Mutational analysis of a nanobody against a bacterial GAF domain-containing protein

The target was a bacterial GAF domain-containing protein, possibly a single domain of it. Its site combined aromatic side chains with charged residues on neighbouring helices and loops.

Target sequence: MGEKNDIKSINEDIARRFSSIADKLKQASNIVDLLETLLDEVENKFHVPFVWFSFIEDEKNAPIIRNIASSDKLKIRLNLISRTSLEKLVLGEPKPVLINKTLKPYYKLFPERKKYFVKSMAIVPLQIKNEIIGSWNNGDVSAERYSPDMDTYFLQKCAQLISMRLAEFTASSG

Starting nanobody sequence: QVQLQESGGGLVQAGGSLRLSCAASGNFSGDNDMGWYRQAPGKEREFVAAILWKGHSYYADSVKGRFTISRDNAKNTVYLQMNSLKPEDTAVYYCASLWEDYWGQGTQVTVSS

Backbone model:
């Protein structure tokens, strides 16, 4: 009885944190504001130590990449990757990939010349018009934070919101 | 550019304590999330602890409860308090930026039995 009430209270708290993050992402005014808000909120609400982005280096992503490069905070967390490499790592699926073993192949997602002892990762694809354009990447020094068998619903919903906002900002500039 | 200088290493008996310092000079590009890493002879460099720009701290399992990372932003300095030291903590300790390619030269910590 007490254990069930504790679990329900924990789940309600997680839902409140997600809702708060979603509300702030909906209020972002531009690409930089959106992604900086995401970084702050994920660290503050969920205490994730490593949050960064990989974007496919192609012409349609140029506005996103250009905006990220203009932010001192974001530019050091940007990785440019080929479409082939990213799609291989996420198996061509828009579903988050959670990894807590054999991480070395995924180091292609890290910004150039950075080395981290991340023991678990969540690779969360971002999609515009059913095409993967990049990923929102999360890492922890604990292997327990991201296990391959964990539910990814929350990450998927957040990624859908981020992707929608990115699409809005790139369409309005263009 | 950023320069990092570690200090505070030395020889200590098992069970003892040391405090490492990492003084940073220059300007970081963006937030200065910082960490400590270590490398024992013949082993790969491994993560020890990190402190993020908002003050949240993270630790490797092998040092949790024994080591504490902290920072003094006014002095632009990061500290690693190492308590209950064990011979397996013997290594060269490096401070580094988490997101940029800035590393210190390292400071030797030797823990004798």
């Amino acid at each position: 009885m007490g254990e069930k009430n504790d679990i329900k209270s924990i789940n309600e708290d997680i839902a409140r944190r997600f809702s708060s993050i979603a509300d702030k992402l909906k209020q972002a005014s531009n690409i930089v504001d959106l992604l900086e808000t995401l970084l702050d909120e994920v660290e503050n609400k969920f205490h994730v130590p490593f949050v960064w982005f990989s974007f496919i280096e192609d012409e349609k992503n140029a506005p996103i990449i250009r905006n990220i490069a203009s932010s001192d905070k974001l530019k050091i967390r940007l990785n440019l990757i080929s479409r082939t490499s990213l799609e291989k790592l996420v198996l061509g699926e828009p579903k988050p990939v959670l990894i807590n073993k054999t991480l070395k192949p995924y180091y292609k997602l890290f910004p150039e010349r950075k080395k981290y002892f991340v023991k678990s990762m969540a690779i969360v694809p971002l999609q515009i018009k059913n095409e993967i354009i990049g990923s929102w990447n999360n890492g922890d020094v604990s292997a327990e934070r991201y296990s391959p068998d964990m539910d990814t619903y929350f990450l998927q919903k957040c990624a859908q919101l981020i992707s929608m906002r990115l699409a809005e900002f790139t369409a309005s500039s263009g | 550019q950023v320069q990092l200088q570690e200090s505070g290493g030395g020889l200590v008996q098992a069970g003892g304590s040391l405090r490492l310092s990492c003084a940073a000079s220059g300007n970081f590009s963006g937030d200065n999330d910082m960490g400590w890493y270590r490398q024992a002879p013949g082993k790969e460099r491994e993560f020890v602890a990190a402190i993020l720009w908002k003050g949240h701290s993270y630790y490797a399992d092998s040092v949790k409860g024994r080591f504490t990372i902290s920072r003094d932003n006014a002095k632009n300095t990061v500290y690693l308090q190492m308590n209950s030291l064990k011979p397996e903590d013997t290594a060269v300790y490096y401070c580094a930026s988490l997101w940029e390619d800035y590393w210190g030269q390292g400071t030797q910590v030797t823990v004798s039995s």

All structures and outcomes were computed predictions, and none was measured in a laboratory. Residues were numbered sequentially along each chain, without an antibody numbering scheme.

In the starting binder, CDR1 lay against target K73 and R77, CDR2 spanned target residues from D40 to P49, and CDR3 covered target F50, W52 and I76. The framework rested on target F117 and V141. Each trial mutated the current lead, the best binder so far.

Trial 1 changed Y to P at position 58 in CDR2, where tyrosine had hydrogen-bonded to the target H47 backbone and rested on P49. Predicted binding was essentially unchanged. Proline only grazed P49, but new contacts elsewhere, including binder W103 against target F117, may have compensated.

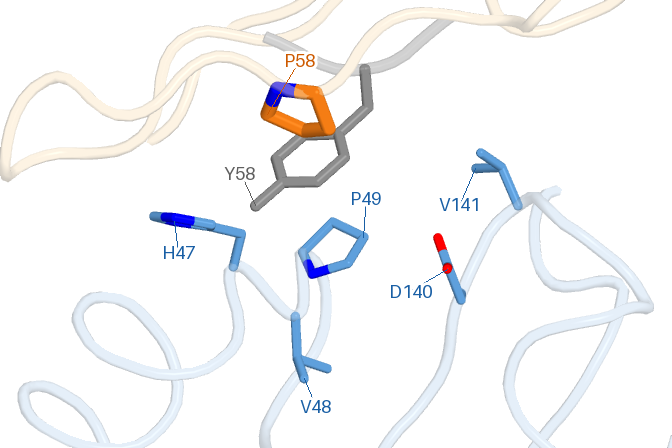
Y to P at position 58, with the old side chain gray, the new one orange, and target residues including H47 and P49 blue. Only one of the repeated predictions is pictured each time, with dashes for its possible hydrogen bonds; the discussion ignores those that don't recur across predictions.

Trial 2 combined Y to F at position 58, beside target H47 and P49, with W to T at position 99 in CDR3, which had covered target F50, W52, I76 and R77. The model judged the variant less likely to bind and could not place it reliably. Losing tryptophan's broad surface was a plausible cause, although neither mutation was isolated.

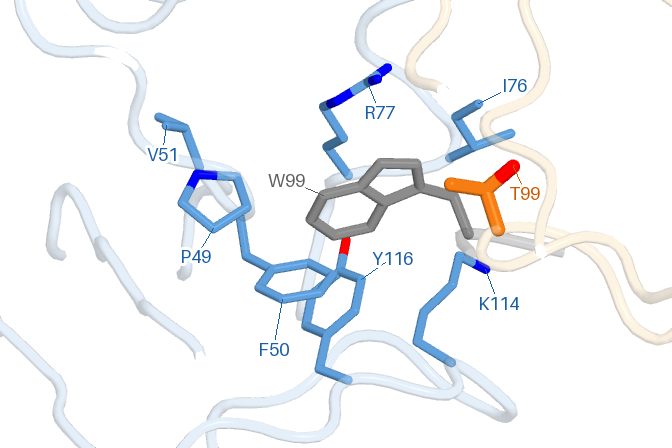
W to T at position 99, with target F50, I76 and R77.

Trial 3 changed G to K at position 30 in CDR1, which had lightly brushed target D72 and K73. This was predicted to diminish binding. No dependable pose emerged, so repulsion from target K73 remained a conjecture.

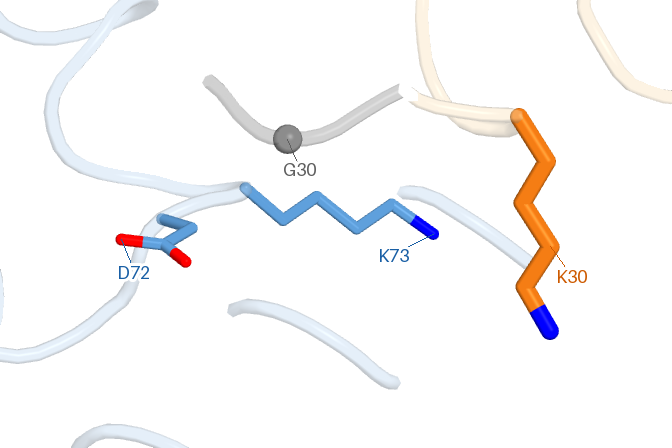
G to K at position 30, overlaid on the earlier pose near target D72 and K73.

Trial 4 paired D to N at position 31 in CDR1, which had contacted target K73, with D to E at position 101 in CDR3, which had skimmed target R113 and K114. The pair was inferior by the score. Its placement was too uncertain for contacts to explain why.

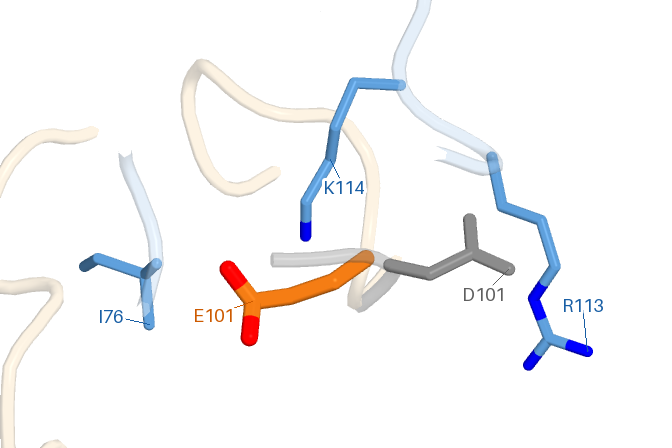
D to E at position 101, overlaid on the earlier pose near target R113 and K114.

Trial 5 changed W to E at position 53 and K to L at position 54, both in CDR2. Tryptophan had touched target D40 and K73, and lysine target N44. By the model, binding was about as likely as before. Glutamate found no consistent partner, while leucine met target D40 and E43, perhaps offsetting the lost packing.

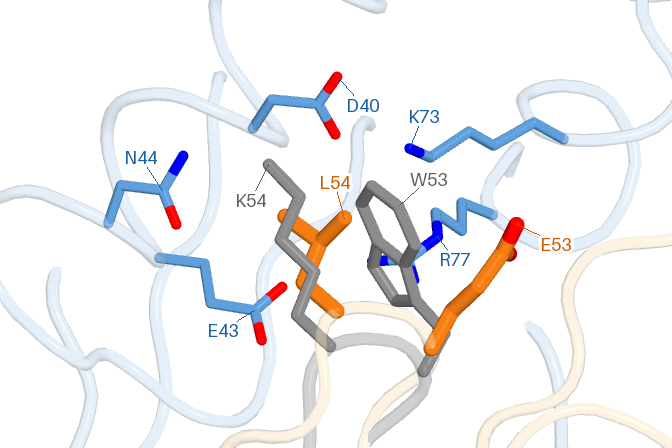
W to E at position 53 and K to L at position 54, with target D40, E43, N44 and K73.

Trial 6 changed K to L at position 54 alone, replacing the lysine beside target N44. The mutation was predicted to diminish binding and gave no reliable pose. Positive charge may have suited this acidic helix, although that did not explain why leucine was tolerated in trial 5.

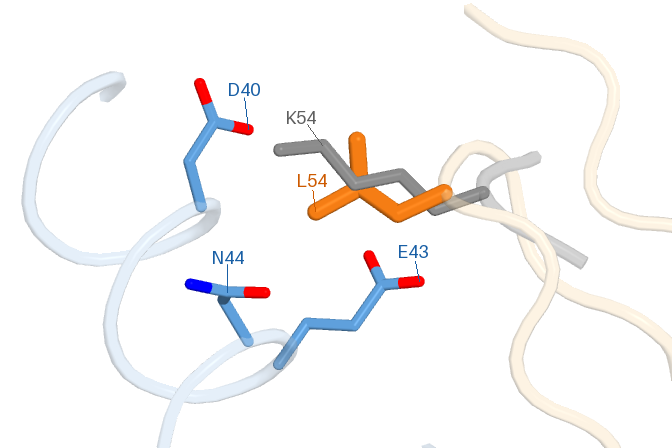
K to L at position 54, with target D40, E43 and N44.

Trial 7 changed E to Q at position 100 in CDR3, which had touched target I76 and made a backbone hydrogen bond to K114. The variant was superior by the score and became the current lead. Glutamine retained I76, and the backbone bond moved to target R113. Since glutamate had formed no salt bridge, a neutral amide may have been easier to shield from water.

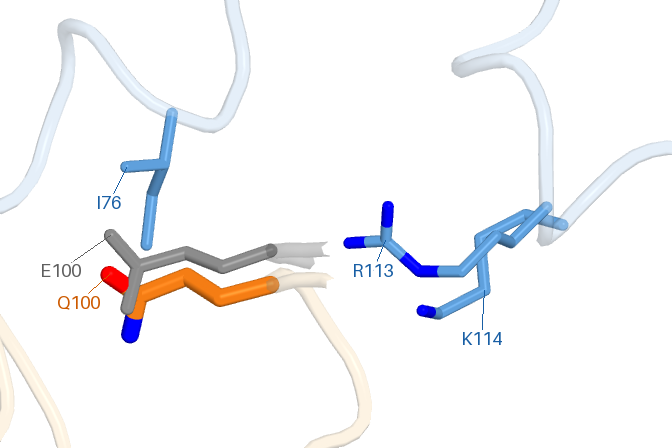
E to Q at position 100, with target I76, R113 and K114.

Trial 8 changed L to Q at position 52 in CDR2, which had lain against target E43 and P49. The prediction hardly moved. Glutamine kept only E43, and binder K54 left target N44, suggesting that the lost contacts were dispensable.

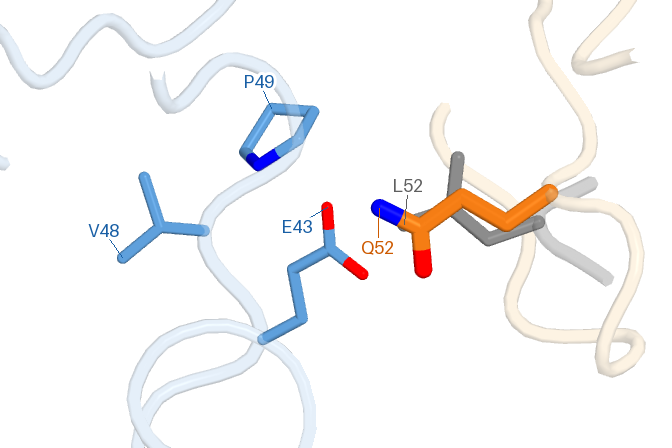
L to Q at position 52, with target E43, V48 and P49.

Trial 9 joined G to Q at position 30, marginally touching target D72 and K73, with L to E at position 98 in CDR3. Leucine had contacted target F50 and K114, with a backbone hydrogen bond to the latter. The variant was less likely to bind, by the model. Glutamine had no lasting contact, and glutamate kept only F50. A charge against that aromatic ring may have been costly, though the mutations were not separated.

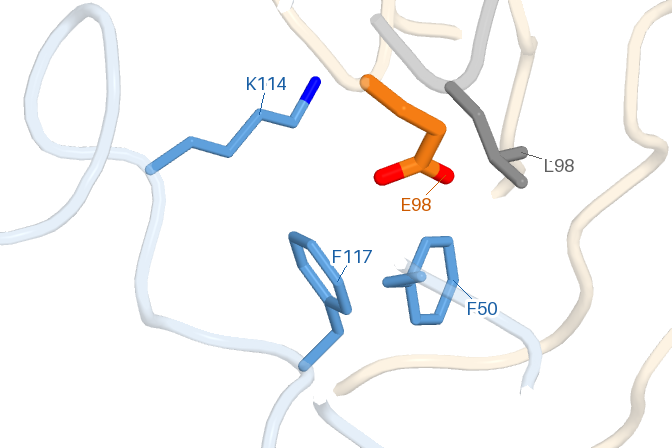
L to E at position 98, with target F50, K114 and F117.

Trial 10 changed S to R at position 29 in CDR1, which had grazed target D72. The variant was comparable by the score. Arginine made no persistent contact, which probably explained the indifference.

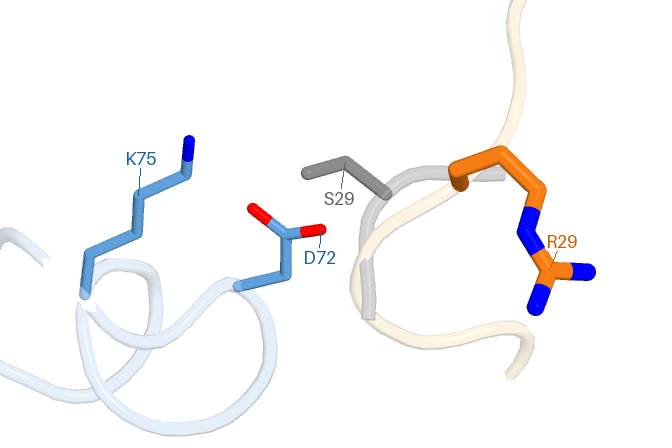
S to R at position 29, with target D72 and K75.

Trial 11 changed L to Y at position 98, replacing the leucine against target F50 and K114. This was predicted to diminish binding sharply. No trustworthy pose resulted, perhaps because the ring was too large for the space.

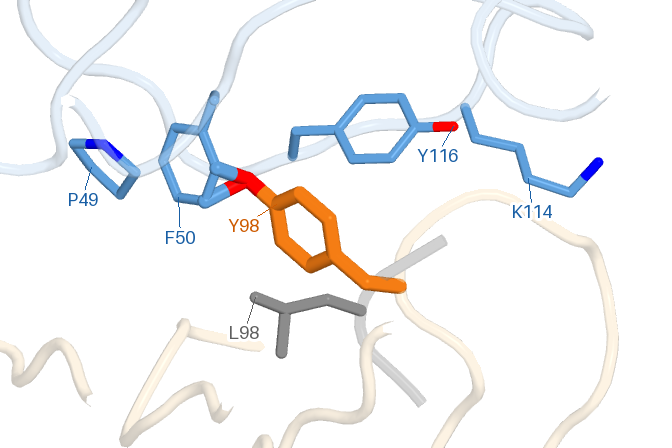
L to Y at position 98, with target F50, K114 and Y116.

Trial 12 combined G to T at position 30, near target D72 and K73, with L to S at position 98, against target F50 and K114. The pair was far inferior by the score and could not be placed with confidence. Small, polar serine may have left F50 poorly covered, although threonine could also have contributed.

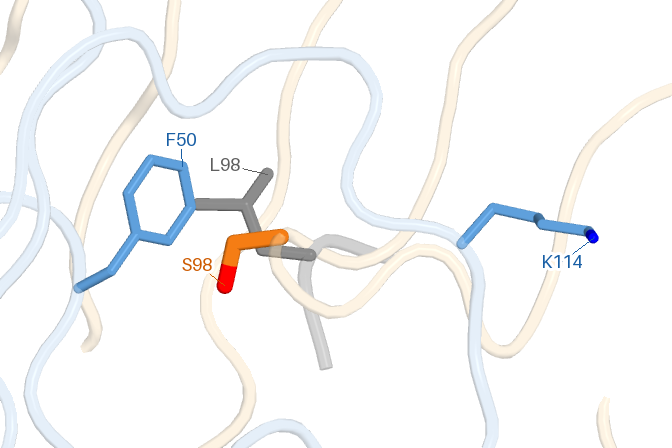
L to S at position 98, with target F50 and K114.

Trial 13 changed G to N at position 30, at the fringe of target D72 and K73. Predicted binding stayed level. Asparagine held no regular contact, while binder W99 exchanged target K114 for V51 and Y116. Glycine was apparently not essential here.

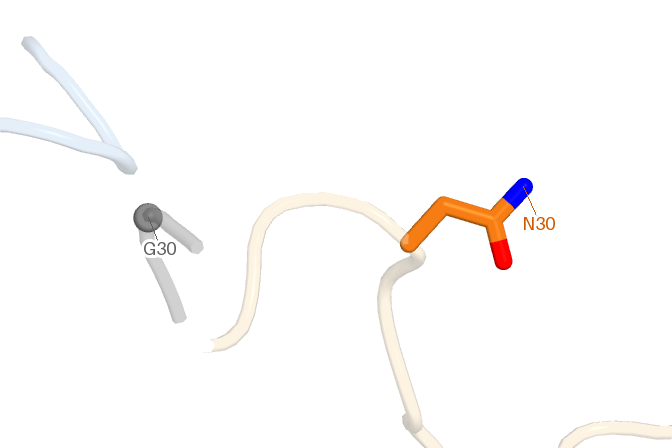
G to N at position 30, with the old binder overlaid on the new pose and no target residue near enough to draw.

Trial 14 changed K to R at position 54 and L to I at position 98. In the current lead, lysine had touched target D40 and N44, and leucine target F50 and K114. The pair was predicted to boost binding greatly and was carried forward. Arginine formed a salt bridge with D40, while isoleucine kept F50 and the backbone bond to K114. Binder Y58 moved its hydrogen bond from target H47 to E43. Charge pairing, a better hydrophobic fit or both could have been responsible.

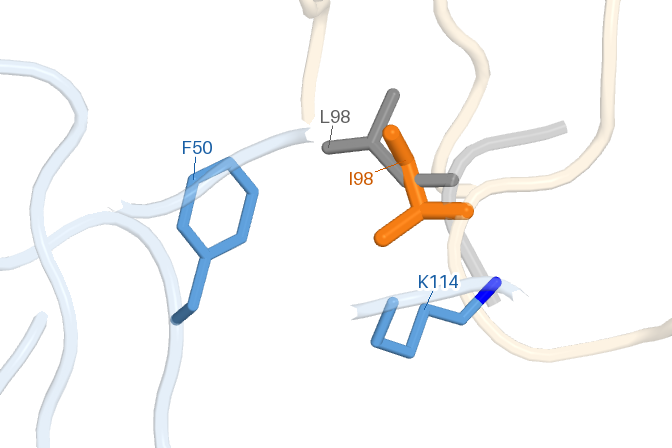
L to I at position 98, with target F50 and K114.

Trial 15 changed F to I at position 28, a CDR1 residue without a stable target partner. The two designs were about equal by the score. Isoleucine likewise found no partner, consistent with a position outside the interface.

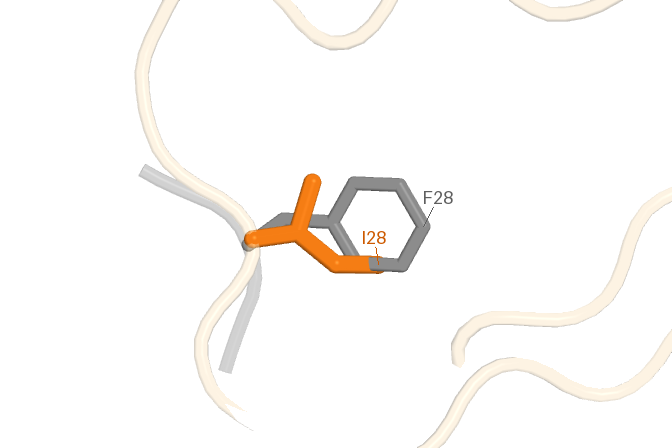
F to I at position 28, with no target residue near enough to draw.

Trial 16 paired D to N at position 31 with Y to I at position 58. Aspartate had touched target I76 and formed a salt bridge with R77, and tyrosine had hydrogen-bonded to target E43 while resting on H47 and P49. The model rated the variant less likely to bind. Asparagine disengaged, and isoleucine retained only P49. Either polar loss could have mattered, although the earlier tolerance of proline at position 58 pointed tentatively to the aspartate.

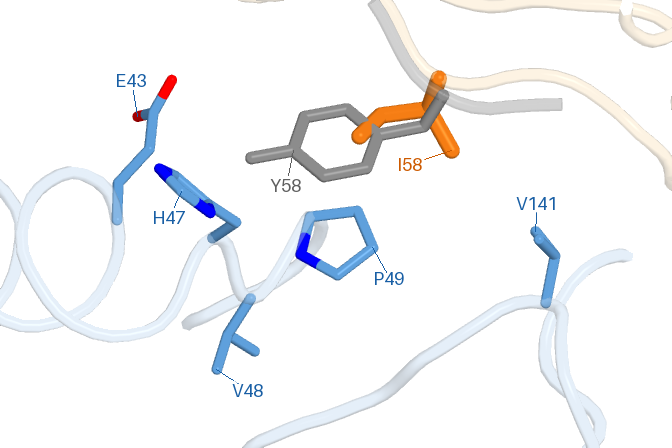
Y to I at position 58, with target E43, H47 and P49.

Trial 17 changed D to K at position 101, which had only brushed target R113. The mutation was predicted to boost binding and was kept. Lysine merely grazed target I76, but the binder shifted. Binder E44 gained a salt bridge with target K115, and binder G30 a backbone hydrogen bond to target R77. Among the costs, binder D31 lost its bridge to R77, and binder D33 approached the like-charged target E43. The benefit therefore seemed indirect, since lysine's own contact did not explain it.

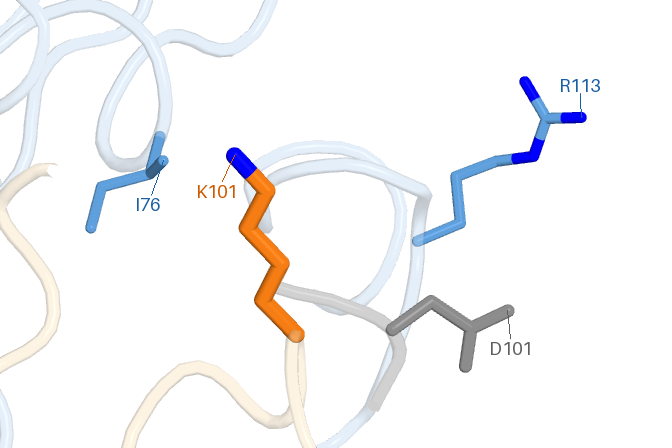
D to K at position 101, with target I76 and R113.

The best design overall carried K to R at position 54, L to I at position 98, E to Q at position 100 and D to K at position 101. It was far superior to the start by the score, and its interface was confidently predicted.

Final nanobody sequence: QVQLQESGGGLVQAGGSLRLSCAASGNFSGDNDMGWYRQAPGKEREFVAAILWRGHSYYADSVKGRFTISRDNAKNTVYLQMNSLKPEDTAVYYCASIWQKYWGQGTQVTVSS

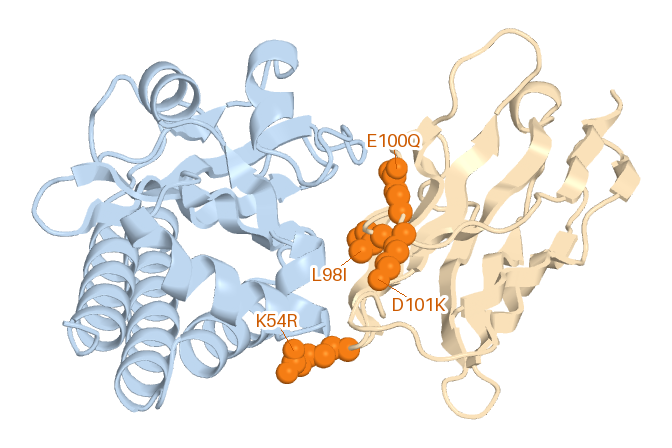
The final complex, with the target pale blue, the binder pale orange and side chains that differ from the start as orange spheres.

Taken together, the predictions favored a hydrophobic centre in CDR3, with tryptophan at position 99 spread across target F50, W52, I76 and Y116, and a medium-sized aliphatic residue at position 98 against F50. Binder Y37 and F47 covered target F117, while binder L52 and Y58 lay on target P49 and each tolerated a replacement. Around this centre, the predictions favored neutral glutamine at position 100, lysine over aspartate at position 101 and, alongside isoleucine at 98, arginine at position 54, which paired first with target D40 and finally with E43. They disfavored tyrosine at position 98, lysine at position 30 and leucine introduced alone at position 54. Less certainly, because the evidence came from paired mutations, they also argued against a small polar or acidic residue at position 98, threonine at position 99 and loss of the aspartate at position 31.